Sequence variants of a minibinder against biotin carboxyl carrier protein

The target is the biotin carboxyl carrier protein subunit of a bacterial acetyl-CoA carboxylase.

Target sequence: MADIEVETEVTGNVWKVLCQVGDRVETEQELVILESMKMEIPVEAPQAGTVKALNVSEGDAVDEGQIILVLED

Starting binder sequence: PPSRRGRRERRRERRREKLARRIFELMVRHGLIAGVRSPAEFEAALEAKAPEFSEQDLEAFRRAFRRFGDELLALAAEYRASQ

Computed backbone of the complex, before any changes:
């Protein structure tokens, strides 16, 4: 059982959070939507798993490379 | 069939390419990238457009170029070749 850290790829703000701790998610499922550079950028699950930790809330600023949630498979 | 590691690497690469193209298209729309051939030219183009953007957006564009600059310059070269 391994933790999968989900990172942002851009600096921006969290516009929507689409999951919660305990949710099962699938590969490429949209987990969080960021707002950056006047566009909406989804952060997708890199693989299927269960949300173990959610490190951000709507409105939070994030930096590129920041770990915003953790899946466990 | 490809390994789990190979499948994850290909998915990560596809996501990166998709994001770089979305950023590129946005930068073309704002006149920030089509004629740019170097990091210095990007900064000059961004500064010329600075009054049109918030400081937060300007910093986000700089960070995006820092992260995806090679991809963005390659896309710009392709764009110019296709005009």
């Amino acid at each position: 059982m391994a933790d999968i850290e989900v990172e942002t790829e851009v600096t921006g703000n969290v516009w929507k959070v689409l999951c919660q701790v305990g949710d099962r998610v699938e590969t490429e499922q949209e987990l969080v939507i960021l707002e950056s550079m006047k566009m909406e950028i989804p952060v997708e699950a890199p693989q299927a798993g269960t949300v173990k930790a959610l490190n951000v809330s709507e409105g939070d600023a994030v930096d590129e490379g920041q770990i915003i949630l953790v899946l466990e498979d | 069939p490809p390994s789990r590691r190979g499948r994850r690497e290909r998915r990560r690469e596809r996501r990166r390419e998709k994001l770089a193209r979305r950023i590129f298209e946005l930068m073309v729309r704002h006149g920030l990238i089509a004629g740019v051939r170097s990091p210095a030219e990007f900064e000059a183009a961004l500064e010329a457009k600075a009054p049109e953007f918030s400081e937060q957006d300007l910093e986000a564009f700089r960070r995006a170029f820092r992260r995806f600059g090679d991809e963005l310059l390659a896309l710009a070269a392709e764009y110019r070749a296709s005009q």

However plausible they look, all the structures and binding effects described here are computed predictions, not measurements.

1. What happens when F53M puts a flexible methionine in place of an aromatic ring in a binder loop? Prediction: the variant scores below the starting design. Phe53 rests against the target's Lys38, whereas with Met53 the complex cannot be modelled reliably, so there are no new contacts to compare. A flat ring may offer the lysine's hydrocarbon stem a better surface. The starting design remains the current lead.

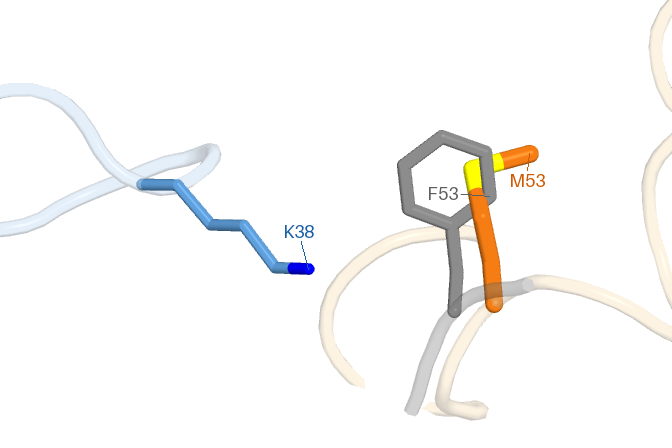
The F53M site, with the old side chain in gray, the new one in orange and the target's Lys38 in blue. Each close-up shows one of several predicted models, with close polar atoms joined by dashes; the discussion ignores those that don't recur across predictions.

2. Does it matter if R16K exchanges one positive side chain for another in helix 1? Prediction: the variant scores level with the current lead and is set aside. Neither Arg16 nor Lys16 holds a lasting contact with the target, and the contacts that shift elsewhere make no apparent net difference.

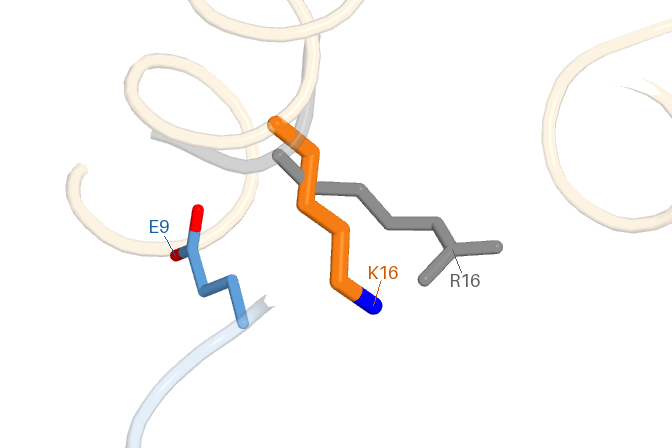
R16K, shown with the target's Glu9.

3. How does helix 3 take A60E, which turns a methyl group into a longer, acidic side chain? Prediction: the modelled affinity increases greatly. Ala60 simply touches the target's Met37, while Glu60 hydrogen-bonds to that residue's backbone and lies against target Thr11 and Ser36. Nearby, the binder's Asp57 gains a salt bridge to target Lys38. The added reach and polar bonding seem to outweigh the like charge of target Glu35 close by. A60E is carried forward.

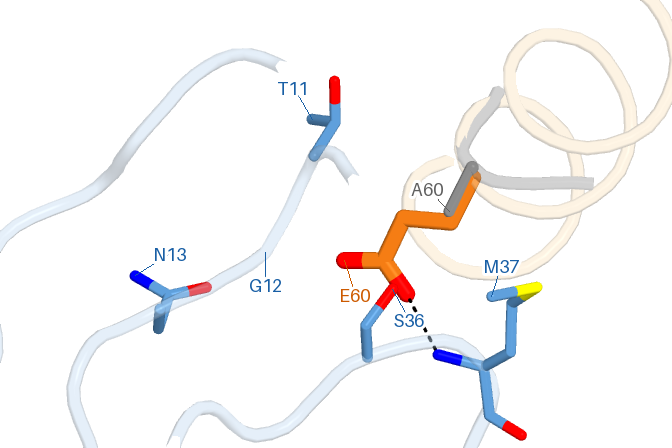
A60E among target residues Thr11, Gly12, Asn13, Ser36 and Met37.

4. What if R16D reverses the charge at position 16 of helix 1? Prediction: the variant scores far below the current lead, so Arg16 stays. In the current lead the arginine only grazes the target's Glu9, but Asp16 brings a negative charge close to that carboxylate. Since lysine is tolerated here, repulsion is a likelier cause than any need for arginine itself. The salt bridge from binder Asp57 to target Lys38 also disappears.

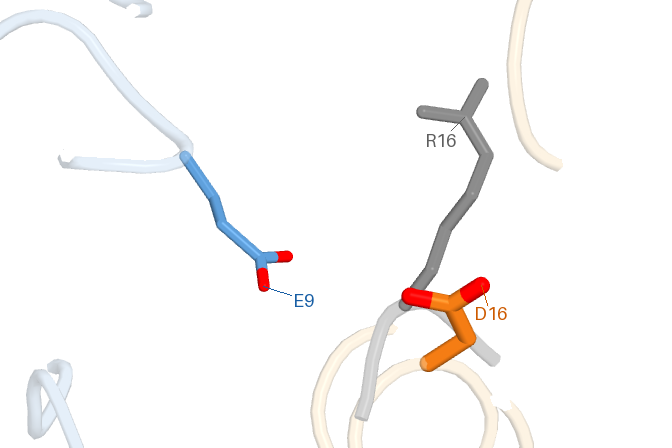
R16D, shown with the target's Glu9.

5. What follows when F68M replaces a ring in helix 3 with methionine? Prediction: a large decrease in computed affinity, and the mutation is dropped. Phe68 only brushes target Glu9 and Val10, and Met68 makes no persistent contact, so direct contacts hardly explain the size of the effect. The ring may help hold the binder's helices in position, which would fit the loss of hydrogen bonds elsewhere, to target Asn13 and Glu40.

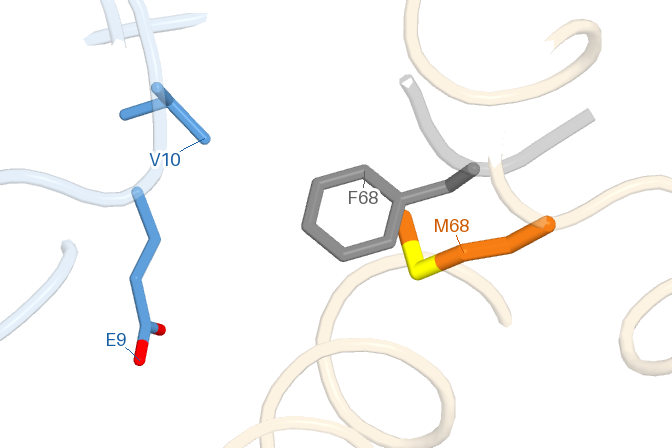
F68M with Glu9 and Val10 of the target.

6. How does the binder fare with two mutations together, R22M in helix 1 and D57E in helix 3? Prediction: the pair outperforms the current lead in silico. Met22 gives up the arginine's hydrogen bond to the backbone of target Glu40 and only skims the surface, while Glu57 keeps the salt bridge to target Lys38. Meanwhile the binder's Arg15 gains a salt bridge to target Glu9 and a hydrogen bond to the backbone of target Pro42. The benefit may therefore be indirect, and neither mutation can be credited alone. Both are carried forward.

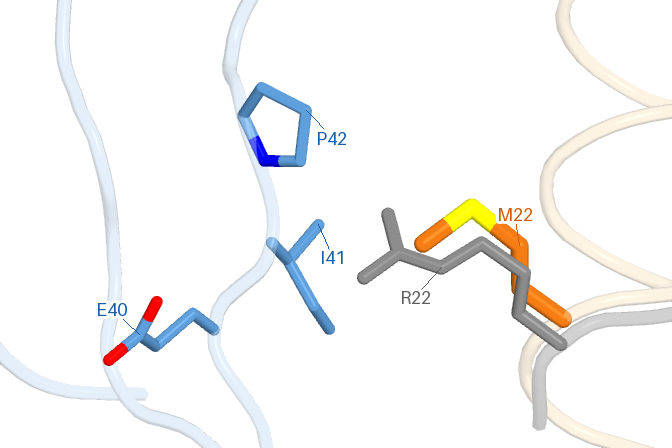
R22M with target residues Glu40, Ile41 and Pro42.

7. What does L19E do by placing an acid at a hydrophobic position of helix 1? Prediction: the expected affinity decreases sharply, and Leu19 is retained. The leucine lies against the target's Glu9. Glu19 keeps that contact but brings two negative charges together, and repulsion probably accounts for the loss, much as with Asp16 about one helical turn away.

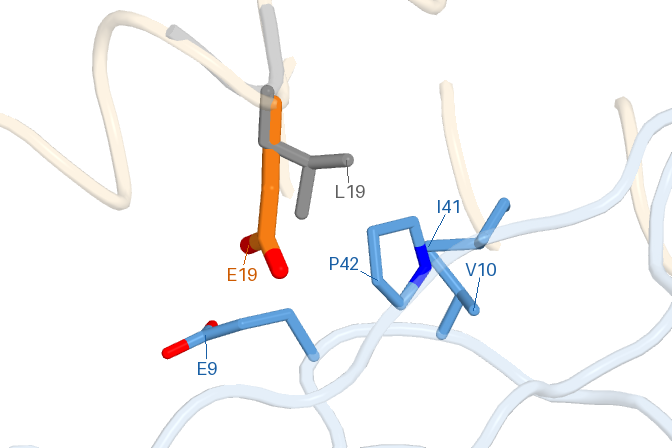
L19E with the target's Glu9, Val10, Ile41 and Pro42.

8. And what of the opposite charge at the same position, L19K? Prediction: this variant underperforms the current lead in silico, though less severely. Lys19 forms no salt bridge with target Glu9, and instead meets target Ile41 and hydrogen-bonds to the backbone of Pro42. The binder's Arg15 loses its own bonds to Glu9 and Pro42, so the lysine may be displacing a useful neighbor. With both charges disfavored, an uncharged side chain seems to suit this site, and Leu19 stays.

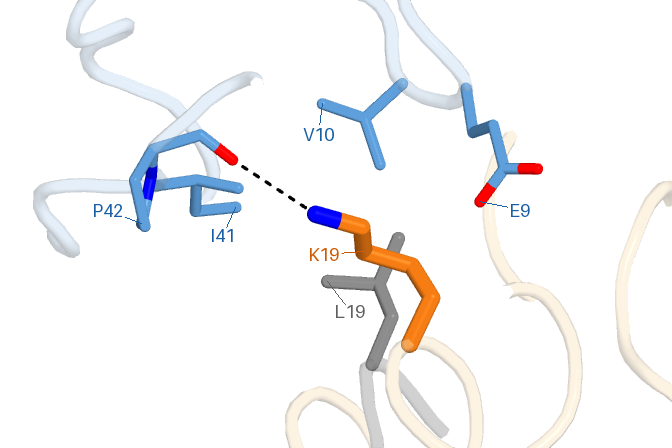
L19K with the target's Glu9, Val10, Ile41 and Pro42.

9. Suppose E60I puts a branched hydrocarbon in place of the acid in helix 3: what then? Prediction: the design scores far below the current lead. Ile60 touches target Met37, as alanine does, but lacks the glutamate's backbone hydrogen bond and its contacts with target Thr11 and Ser36. Taken together, the three residues tried here suggest that this site rewards a polar group able to reach the target's backbone, and that bulk is no substitute. Glu60 is kept.

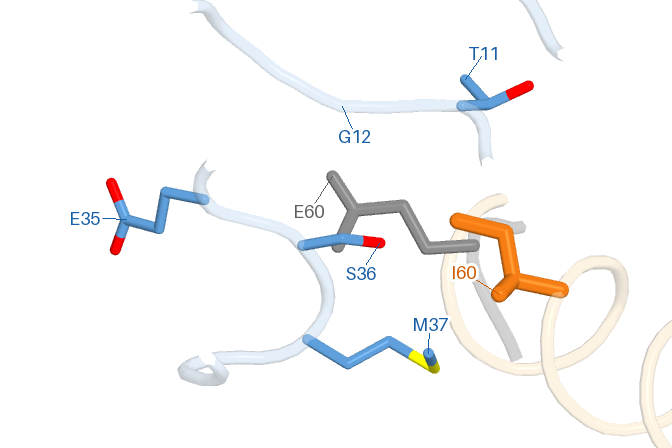
E60I among target residues Thr11, Gly12, Glu35, Ser36 and Met37.

10. What difference does one hydroxyl make when F53Y adds it to the ring in the binder's loop? Prediction: the modelled affinity decreases, so Phe53 remains. Tyr53 still leans on target Lys38, and the local contacts offer no clear explanation. Farther off, the binder's Arg15 loses its bonds to target Glu9 and Pro42, which may contribute. Of the three side chains tried here, the predictions prefer the unsubstituted ring.

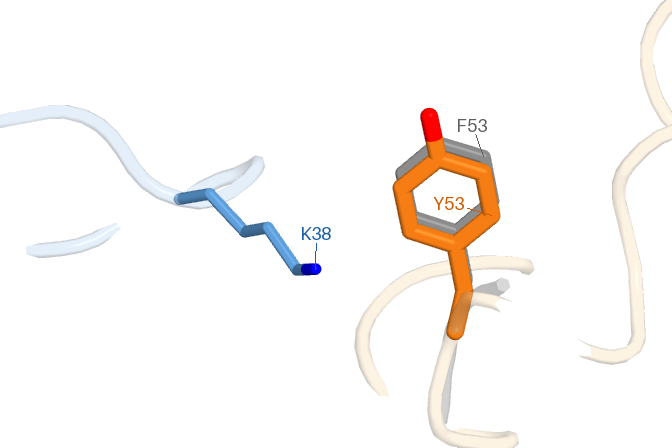
F53Y beside the target's Lys38.

11. What is the effect of L26N, which trades a hydrophobic side chain in helix 1 for a small amide? Prediction: the variant scores above the current lead. Leu26 sits against target Met37 and Met39. Asn26 keeps the Met39 contact and hydrogen-bonds to the backbone of Met37, while the binder's His30 settles against target Lys38. As at position 60, satisfying a backbone polar group seems worth more than nonpolar contact alone. L26N is carried forward.

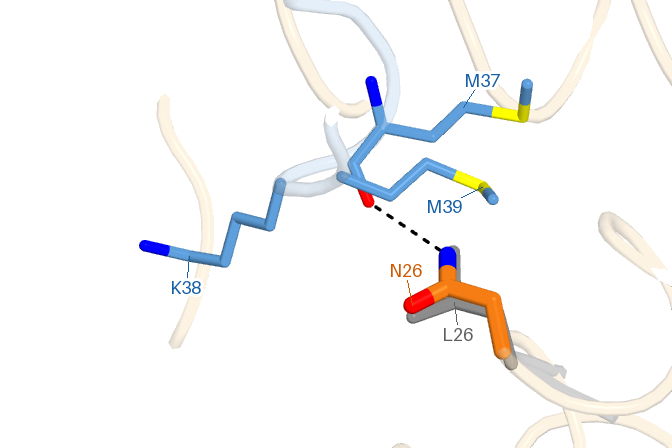
L26N with Met37, Lys38 and Met39 of the target.

12. What comes of combining V28R, which adds a charge to helix 1, with E71D, which shortens an acid in helix 3? Prediction: the computed affinity is essentially unchanged, and neither mutation is adopted. Neither position engages the target consistently before or after, which probably explains the indifference.

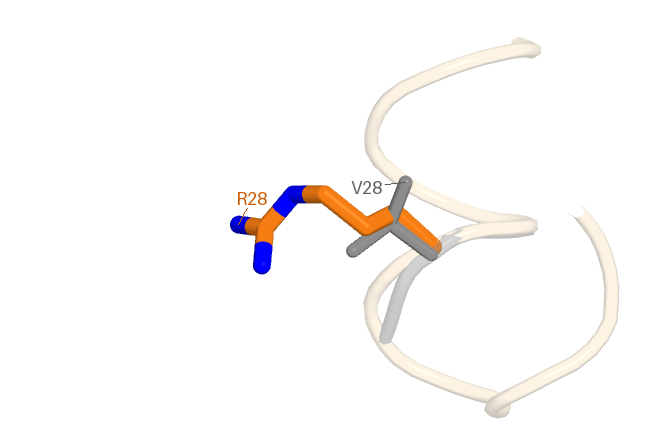
V28R, with no target residue near enough to be drawn.

13. How does the design respond when two arginines change, through R8N in helix 1 and R67K in helix 3? Prediction: it scores on a par with the current lead. Asn8 loses the arginine's faint contact with target Gln47, while Lys67 stays against target Glu9 and adds a salt bridge to target Glu64. The effects may cancel, or both may be small, since an exposed salt bridge competes with water. The pair is not kept.

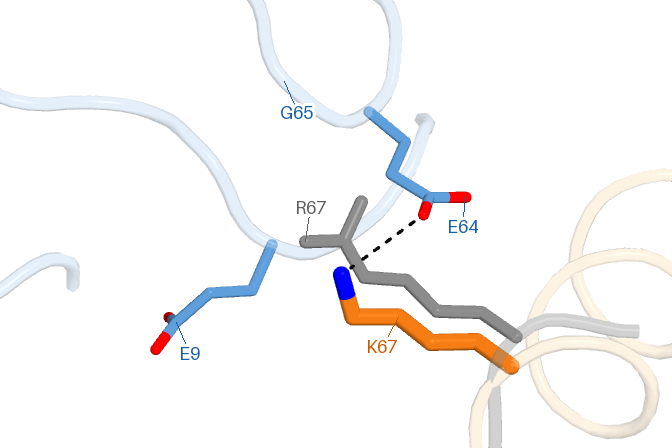
R67K with target residues Glu9, Glu64 and Gly65.

14. Does anything change when E52S swaps an acid in helix 2 for a small, neutral serine? Prediction: the expected affinity holds steady, and Glu52 stays. Both side chains make only glancing contact with target Lys38, so the charge at this position appears to contribute little.

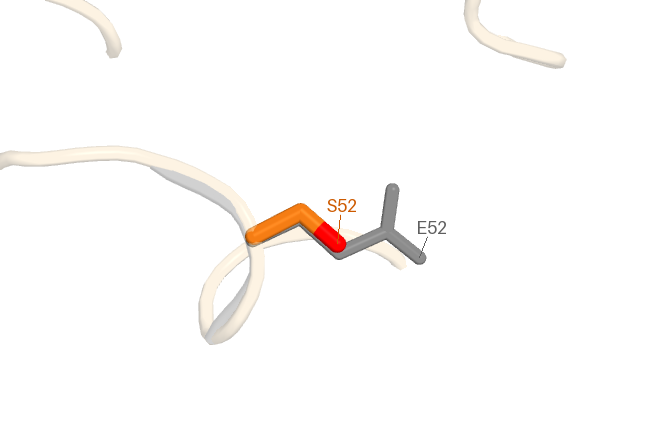
E52S, with no target residue within drawing distance.

15. What happens when M22A trims a helix 1 side chain to a methyl group? Prediction: the variant performs about as well as the current lead in silico and is not adopted. Met22 by now rests on target Met39, which Ala22 scarcely reaches. That contact seems dispensable, which argues against methionine packing as the source of the gain in trial 6.

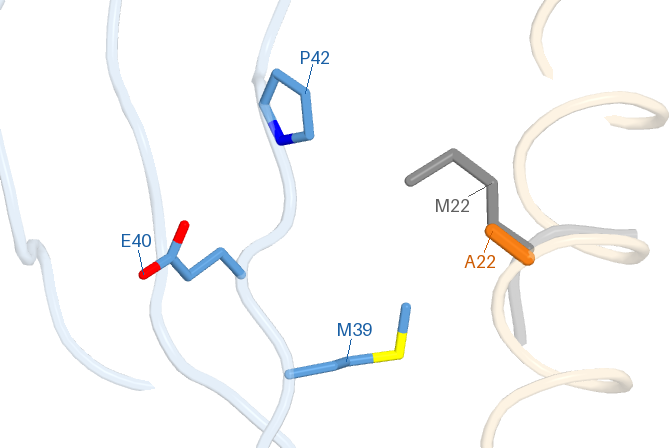
M22A with the target's Met39, Glu40 and Pro42.

16. How does H30L fare, with leucine replacing a polar ring in helix 1? Prediction: no appreciable change in modelled affinity, so His30 remains. Either side chain lies against target Lys38, suggesting that this contact needs no particular ring chemistry. A new hydrogen bond from the binder's Arg29 to the backbone of that lysine brings no evident benefit.

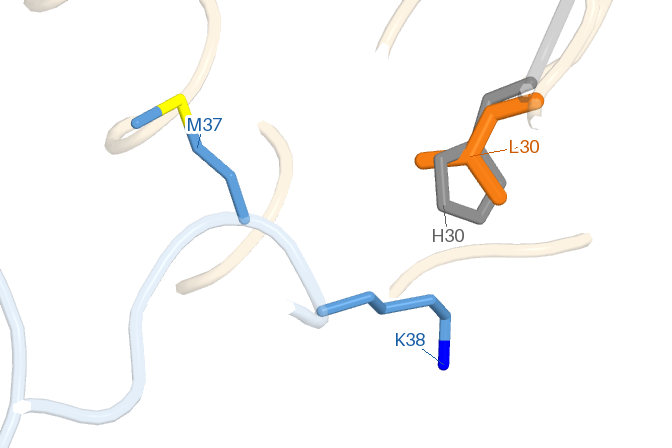
H30L with target residues Met37 and Lys38.

The best design overall is the one from trial 11, which carries R22M, L26N, D57E and A60E. It scores far above the starting design, and its interface is predicted with confidence.

Final binder sequence: PPSRRGRRERRRERRREKLARMIFENMVRHGLIAGVRSPAEFEAALEAKAPEFSEQELEEFRRAFRRFGDELLALAAEYRASQ

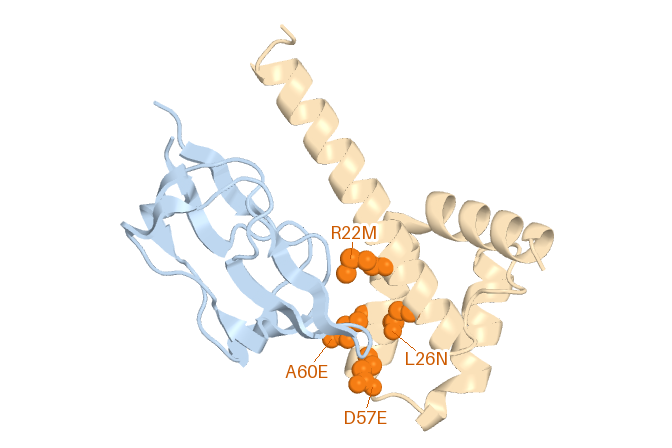
The whole final complex, with the target in pale blue, the binder in pale orange and the side chains that differ from the start as orange spheres.

What, then, does this target want from a binder? The predictions favor polar side chains that hydrogen-bond to the backbone of its Met37: glutamate at binder position 60 above all, and asparagine at 26. Around them, the binder's Ile23, Phe61 and Ala64 give that methionine a nonpolar surface, while Phe53 and the acidic Glu57 hold target Lys38.

The target's acidic residues are met by positive ones. Binder Arg15 pairs with target Glu9 and Glu44, binder Lys18 with Glu44, and binder Arg63 with target Asp63 and Glu64, although no trial mutates these positions. Near target Glu9, the predictions favor leucine at binder position 19, arginine or lysine at 16, and phenylalanine at 68.

They disfavor acids at binder positions 16 and 19, lysine at 19, a nonpolar side chain at 60, methionine or tyrosine at 53, and methionine at 68. Binder positions 8, 22, 28, 30, 52, 67 and 71 appear tolerant of the mutations tried.